Client: My target is a bacterial eCIS core domain-containing protein: MNGVRIIERSWLARVARRNLRVKRVAMVLGGTIHLSGATREEFLQSDAWVAHELAHLEQFRRYGIVRFVMLYLLESARHGYHHNRFEVAARQAERVASSAKER

My starting nanobody is: EVQLLESGGGEVQPGGSLRLSCAASGFTVSTNYMHWYRQAPGKQREWVSTIFAGGYTNYASSVKGRFTISRDNAKNTLYLQMSSLRAEDTAVYYCAKYEDDEYDENSFPYWGQGTLVTVKP

This is the structural model for those sequences.
């Protein structure tokens, strides 16, 4: 996780957590992972969860903040959260970080 | 044609170090997600580390702090620096790349032939 900024109890993540009605959330904006409902330690213990958020960090780096946010919102509007192509790619990163269950 | 060729394996004492290399051809290492996996005798292949195209790195809990993934873009080569090696690190190590790193849940992996690392007393 070198060079990755993680903010615990982020107000930005808290808004997302409330709107999604979930116990814990991680969300990426730019080069920072924002947590609400989970500590840095709890987040870092899950290889799959970390891989998911690193995929979003990569997406921000690739497209830049403004362009990625615009693309993400358009994708969510067209296909919903679950089928948003950026979320699909993040779940692929989760599968890579999971051991033993190859196709 | 995508090709991956691992090297650098061998026998080492506990606590020792090795650096594995993966020479890649048919694609550019620096614009792809690159991975290391390992398979110990009688066990399923398991993920070890990933370096993302943008340079972020991630590690399996069992190797954090001991292994470092890196790349040399001029040589189109992926590396795994292993230190503080233990008997349980004995395995055939593979580098891997998926056909598509983004937006394709069914992407097929490309594997190298593997390089054997043996940690002996």

Where does it sit?

Consultant: On a mostly helical surface. All structures and outcomes here come from computation, not measurement. Numbering runs sequentially along each chain, without an antibody scheme.

The binder's CDR2 residues Phe52, Tyr56 and Asn58 gather around target Leu54, while binder Tyr33 and the Gly54 backbone meet target Glu58. Binder His35, Trp47 and Tyr98 cover target Val96, and CDR3 reaches target Arg62, Tyr63, Arg85 and Val88. Each step mutates the parent, the best binder so far.

Client: What does Asn58 to Leu do?

Consultant: It ranks worse. Asn58 rests against target Leu54, but with leucine the binder has no reliable placement. A hydrophobic neighbour is apparently not reason enough to remove this polar group.

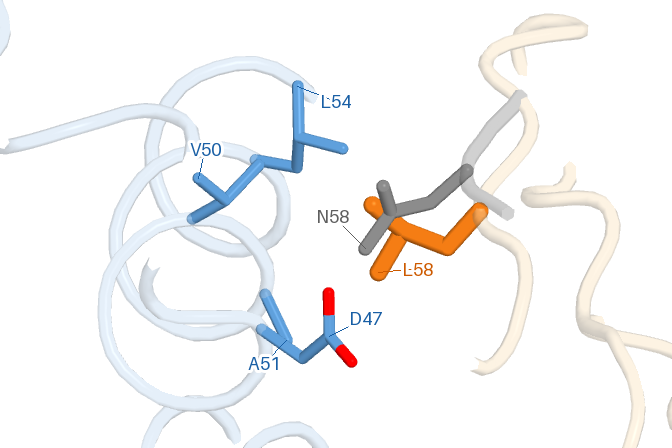
Asn58 to Leu, with the old side chain gray, the new one orange, and target Asp47, Val50, Ala51 and Leu54 blue. Each close-up shows one of several predicted models, with close polar atoms joined by dashes; a bond that most other predictions lack is treated as absent in the text.

Client: And Asp100 to Ser, in CDR3?

Consultant: That is predicted to be damaging. Asp100 has no consistent target partner, yet the serine variant finds no convincing pose. The contacts do not explain why.

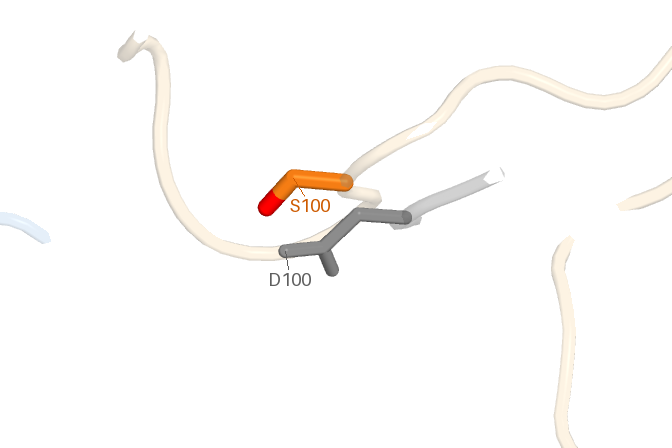
Asp100 to Ser, with no target residue near enough to show.

Client: How about Tyr56 to Gln?

Consultant: It is inferior by the score. The ring lies across target Val4, Leu54, Leu57 and Glu58, and without it the pose becomes uncertain. Glutamine probably cannot replace that broad cover over a largely nonpolar patch.

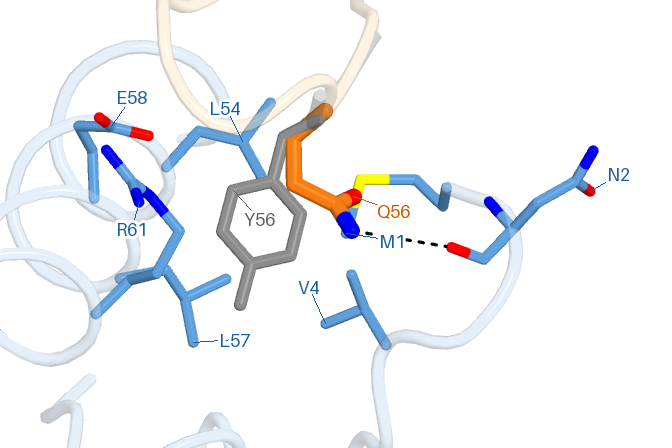
Tyr56 to Gln, near target Val4, Leu54, Leu57, Glu58 and Arg61.

Client: Next door, Gly55 to Lys?

Consultant: The ranking is about level, so the parent stays. Glycine grazes target Glu58, and lysine only brushes that residue and Arg61. Elsewhere, binder Glu105 gains contact with target Arg95, while binder Lys64 loses its hydrogen bond to the target Leu44 backbone.

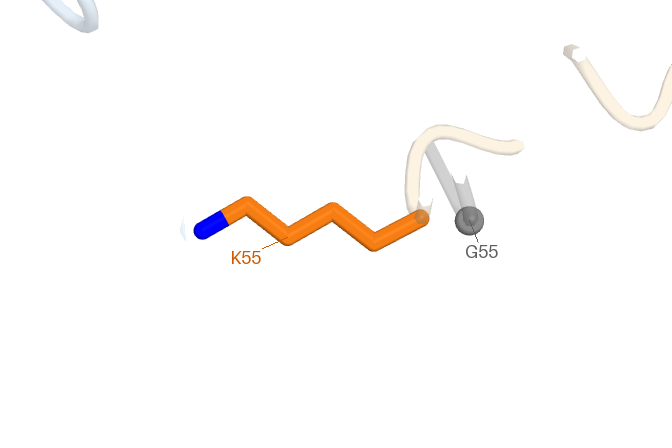
Gly55 to Lys, with no target residue within drawing distance.

Client: What about Asp100 to Asn?

Consultant: It is predicted to be tolerated, with no gain to keep. Neither residue steadily engages the target. Given the serine result, shape may matter more than charge here.

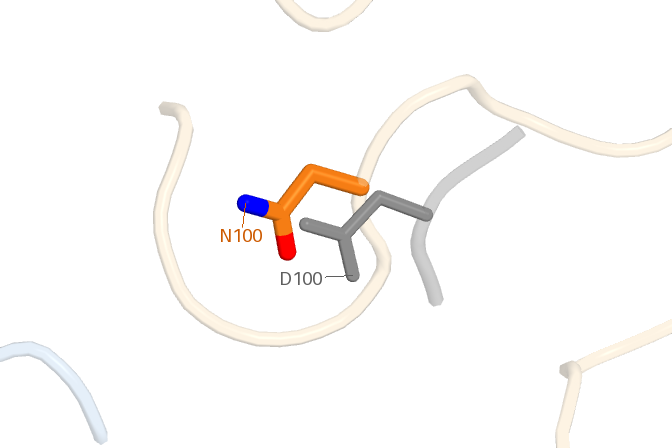
Asp100 to Asn, with no target residue close enough to appear.

Client: And Asn106 to His, also in CDR3?

Consultant: It ranks about the same and is not kept. Neither side chain has a lasting target contact. The binder's Lys64 hydrogen bond disappears again, suggesting that it contributes little.

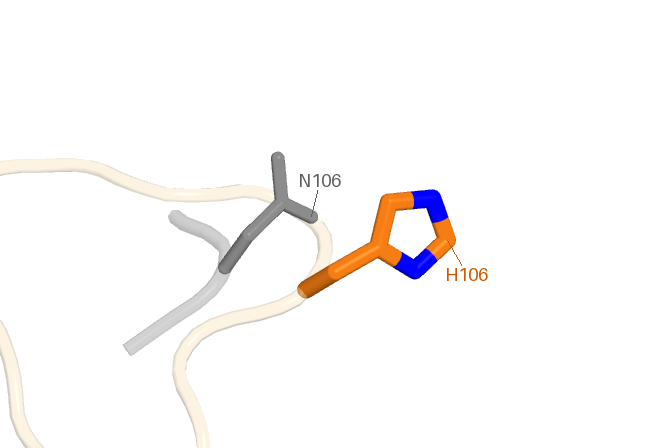
Asn106 to His, with no target residue in range.

Client: Suppose Phe52 to Tyr and Asn58 to His come together?

Consultant: The pair is predicted to be advantageous and becomes the parent. His58 keeps target Leu54 and adds Asp47, Val50 and Ala51, a mixed patch that plausibly suits a compact polar ring. Tyr52 retains target Leu54 and Glu58 but leaves Ala55. The binder's Lys64 bond goes, as does its Glu105 contact with target Val88. Neither mutation can be credited alone.

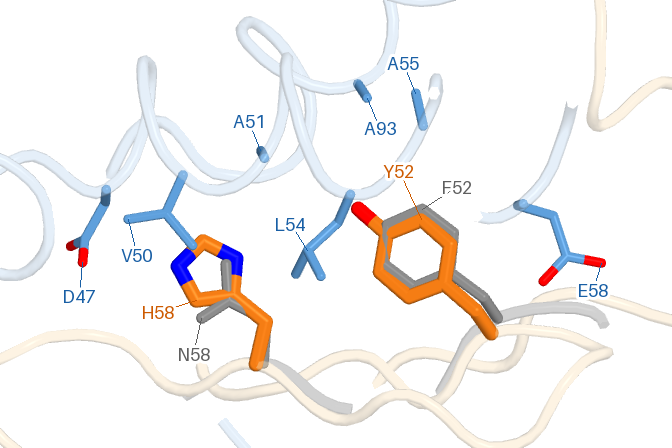
Phe52 to Tyr and Asn58 to His, near target Asp47, Val50, Ala51, Leu54 and Glu58.

Client: From there, Gly54 to Tyr?

Consultant: This step ranks better and is carried forward. The backbone hydrogen bond to target Glu58 survives, and the new ring lies against Glu58, Arg61 and Arg62. Aromatic faces pair well with arginine, which may help. Relative to the parent, the binder also gains hydrogen bonds from its Ala53 backbone to target Glu58 and from its Tyr103 to target Tyr63, while its Tyr56 reaches target Arg61.

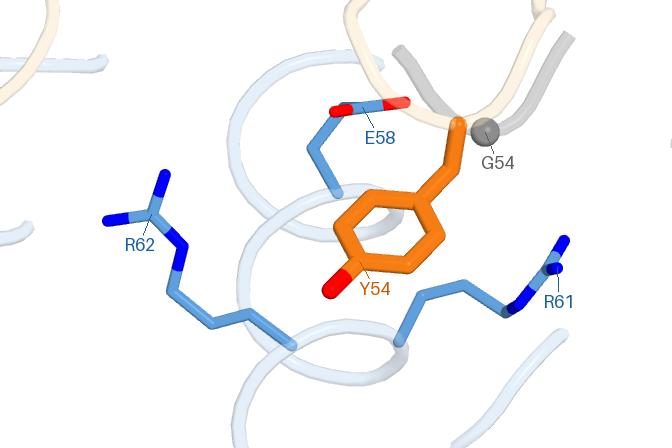
Gly54 to Tyr, beside target Glu58, Arg61 and Arg62.

Client: What happens with Ser107 to Pro, in CDR3?

Consultant: It is predicted to stabilize the complex and joins the parent. Serine only skims target Gln92, whereas proline sits against it and may stiffen the loop. Binder Glu102 trades its salt bridge with target Arg62 for contact with Arg85. Binder Tyr103 moves its hydrogen bond from target Tyr63 to Glu75 and nestles against that glutamate, so the benefit may be spread along the loop.

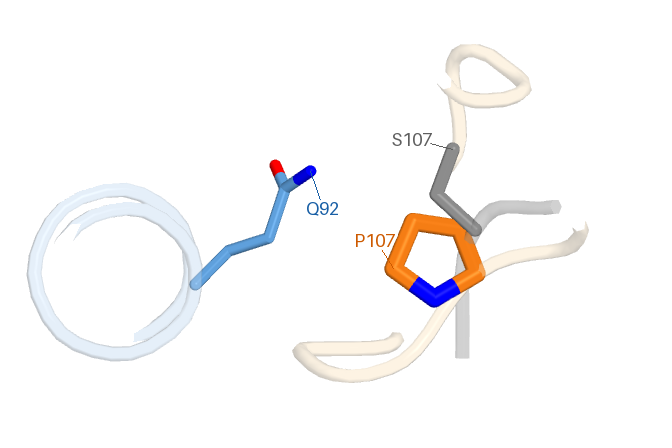
Ser107 to Pro, beside target Gln92.

Client: And His35 to Tyr, in CDR1, with His58 to Met?

Consultant: That combination ranks far worse. In the parent, His35 touches target Val96 and His58 covers the patch from Asp47 to Leu54, but the variant cannot be placed confidently. Either mutation, or both, could be responsible.

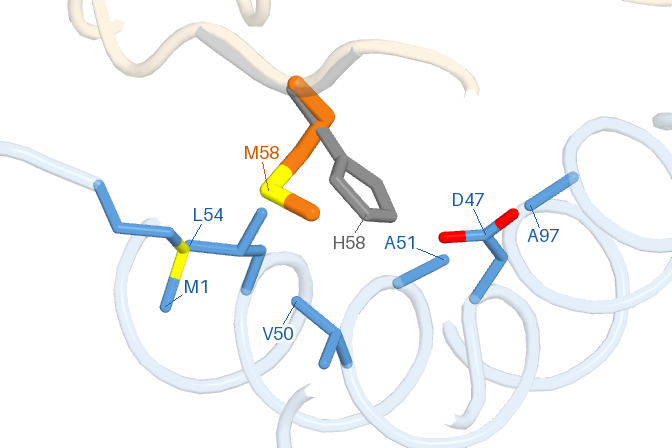
His58 to Met, laid onto the parent's pose near target Asp47, Val50, Ala51 and Leu54.

Client: His58 to Tyr on its own?

Consultant: By the score, it is inferior. Tyrosine hydrogen-bonds to target Asp47 and reaches Met1, but loses Ala51. The binder's Tyr52 also gains target Ala55, and its Tyr56 bonds to target Arg61. Despite these additions, the larger ring may fit the patch less well than histidine.

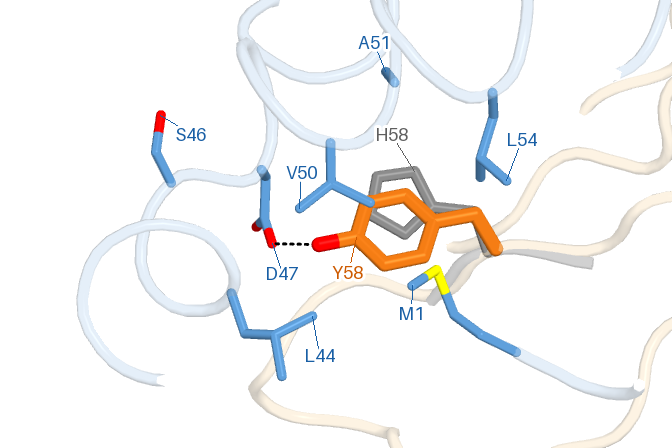
His58 to Tyr, near target Met1, Asp47, Val50, Ala51 and Leu54.

Client: How does Tyr54 to Ser fare?

Consultant: It is predicted to be tolerated, though the parent keeps tyrosine. Serine retains the backbone bond to target Glu58 and contact with Arg61, adding a side-chain hydrogen bond to Glu58 and a backbone one to Arg61. These may offset the lost ring packing and the loss of the binder's Ala53 bond.

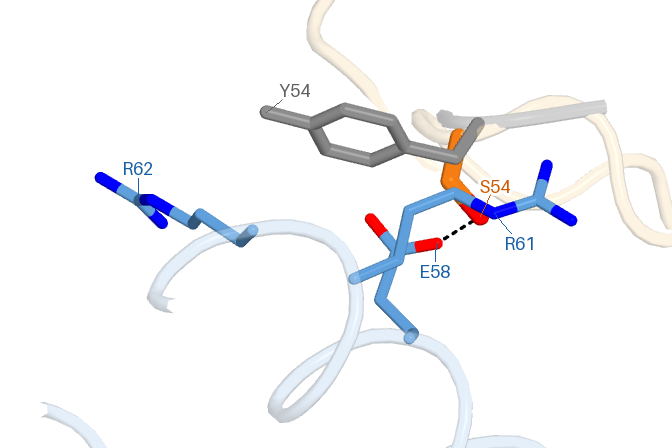
Tyr54 to Ser, beside target Glu58, Arg61 and Arg62.

Client: And Tyr52 to Val?

Consultant: That is predicted to be severely damaging. Tyrosine spans target Leu54 and Glu58, while valine leaves no dependable pose. Its short, branched side chain probably lacks the reach.

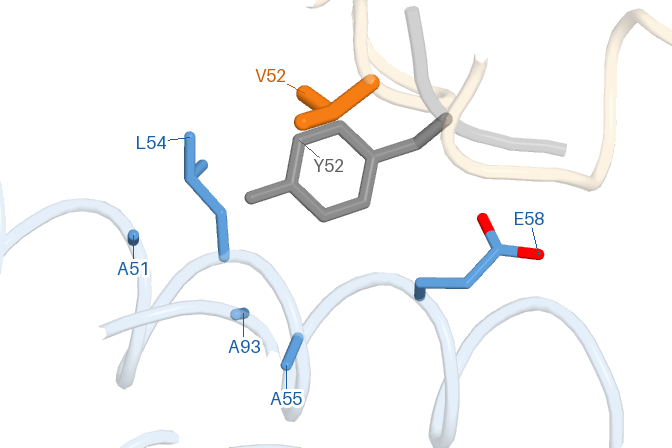
Tyr52 to Val, near target Ala51, Leu54, Ala55, Glu58 and Ala93.

Client: What about His58 to Ile?

Consultant: It ranks far worse, and the binder shifts. Isoleucine keeps target Asp47 but exchanges Val50, Ala51 and Leu54 for Val96 and Ala97. Binder Tyr33 moves from target Glu58 to Ala93, and binder Trp47 loses target Asp47 and Ala97. Histidine may therefore help set the binder's orientation.

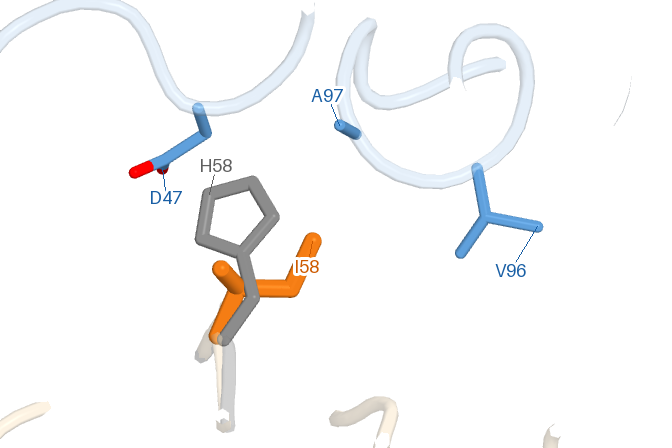
His58 to Ile, with the old binder laid onto the new pose near target Asp47, Val96 and Ala97.

Client: Ala53 to Lys together with Glu105 to Tyr?

Consultant: They are predicted to destabilize the complex greatly. Lys53 keeps the backbone bond to target Glu58 but brings positive charge near Arg62. Glu105 forms salt bridges with target Arg91 and Arg95 and lies against Gln92, whereas tyrosine merely grazes Gln92. Binder Tyr103 also loses target Glu75, and binder Glu102 returns from target Arg85 to Arg62. Both charge changes look unfavorable, but their effects cannot be separated.

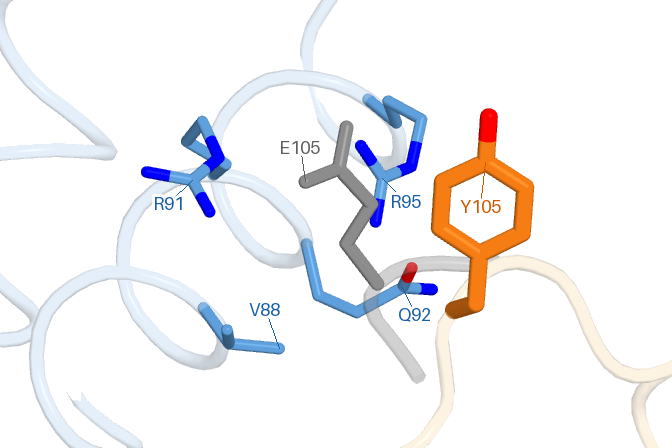
Glu105 to Tyr, near target Val88, Arg91, Gln92 and Arg95.

Client: What does Tyr54 to Pro do?

Consultant: It ranks worse. Proline still touches target Glu58 and Arg61, but it has no backbone NH to donate. Binder positions 53 and 54 both lose their bonds to Glu58, and Tyr52 and Tyr56 lose contact with it. A new hydrogen bond from binder Tyr33 to that glutamate apparently cannot compensate.

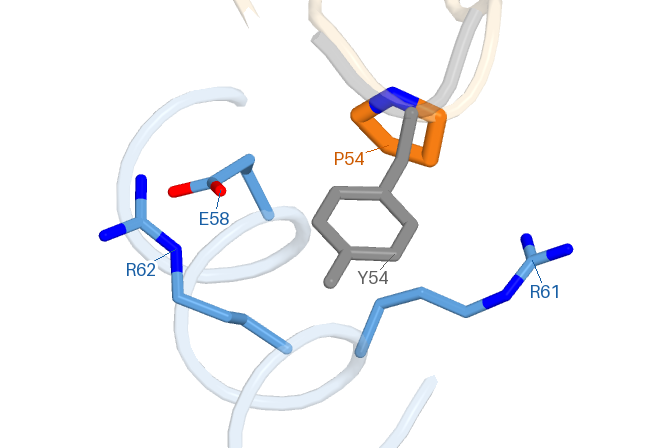
Tyr54 to Pro, beside target Glu58, Arg61 and Arg62.

Client: And Tyr52 to Leu?

Consultant: The ranking hardly moves, and the parent stays. Leucine preserves the contacts with target Leu54 and Glu58, while binder Tyr33 bonds to Glu58 and binder Asn106 meets target Arg95. Set beside valine, this suggests that reach matters more than aromaticity.

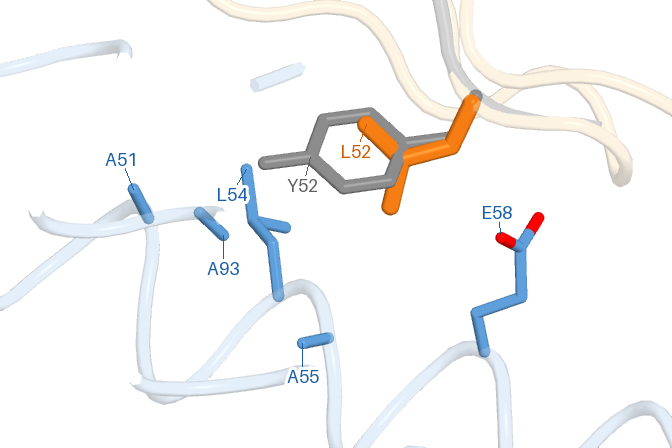
Tyr52 to Leu, near target Ala51, Leu54, Ala55, Glu58 and Ala93.

Client: Which design is best overall?

Consultant: The one carrying Phe52 to Tyr, Gly54 to Tyr, Asn58 to His and Ser107 to Pro. It ranks far better than the start, with moderate confidence in its predicted interface. Its sequence is: EVQLLESGGGEVQPGGSLRLSCAASGFTVSTNYMHWYRQAPGKQREWVSTIYAYGYTHYASSVKGRFTISRDNAKNTLYLQMSSLRAEDTAVYYCAKYEDDEYDENPFPYWGQGTLVTVKP

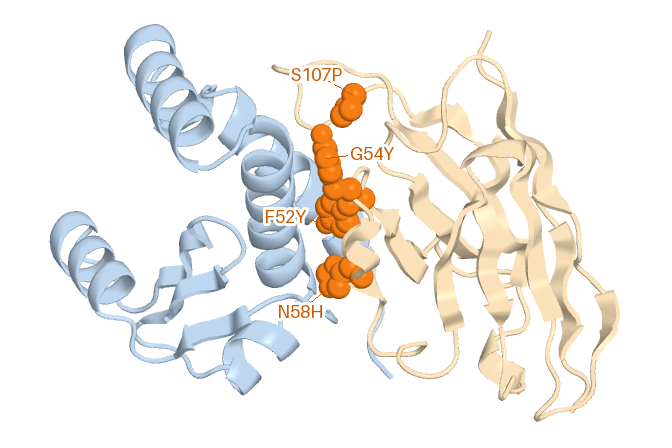
The final complex, with the target pale blue, the binder pale orange and the changed side chains as orange spheres.

Client: So what does this target want from a binder?

Consultant: The predictions favor a CDR2 fitted around target Leu54 and Glu58. On the binder, that means tyrosine or leucine at 52, tyrosine or serine at 54 with the backbone free to hydrogen-bond, a broad ring at 56 and histidine at 58. Binder His35, Trp47 and Tyr98 cover target Val96, though none is varied alone. In CDR3, the predictions favor proline at 107 against target Gln92, and probably an acid at 105 facing target Arg91 and Arg95.

They disfavor valine at 52, proline at 54, glutamine at 56, serine at 100, and leucine, isoleucine or tyrosine at 58. On paired evidence only, they also argue against binder Tyr35 with Met58, and against making the binder more positive beside the target's arginines.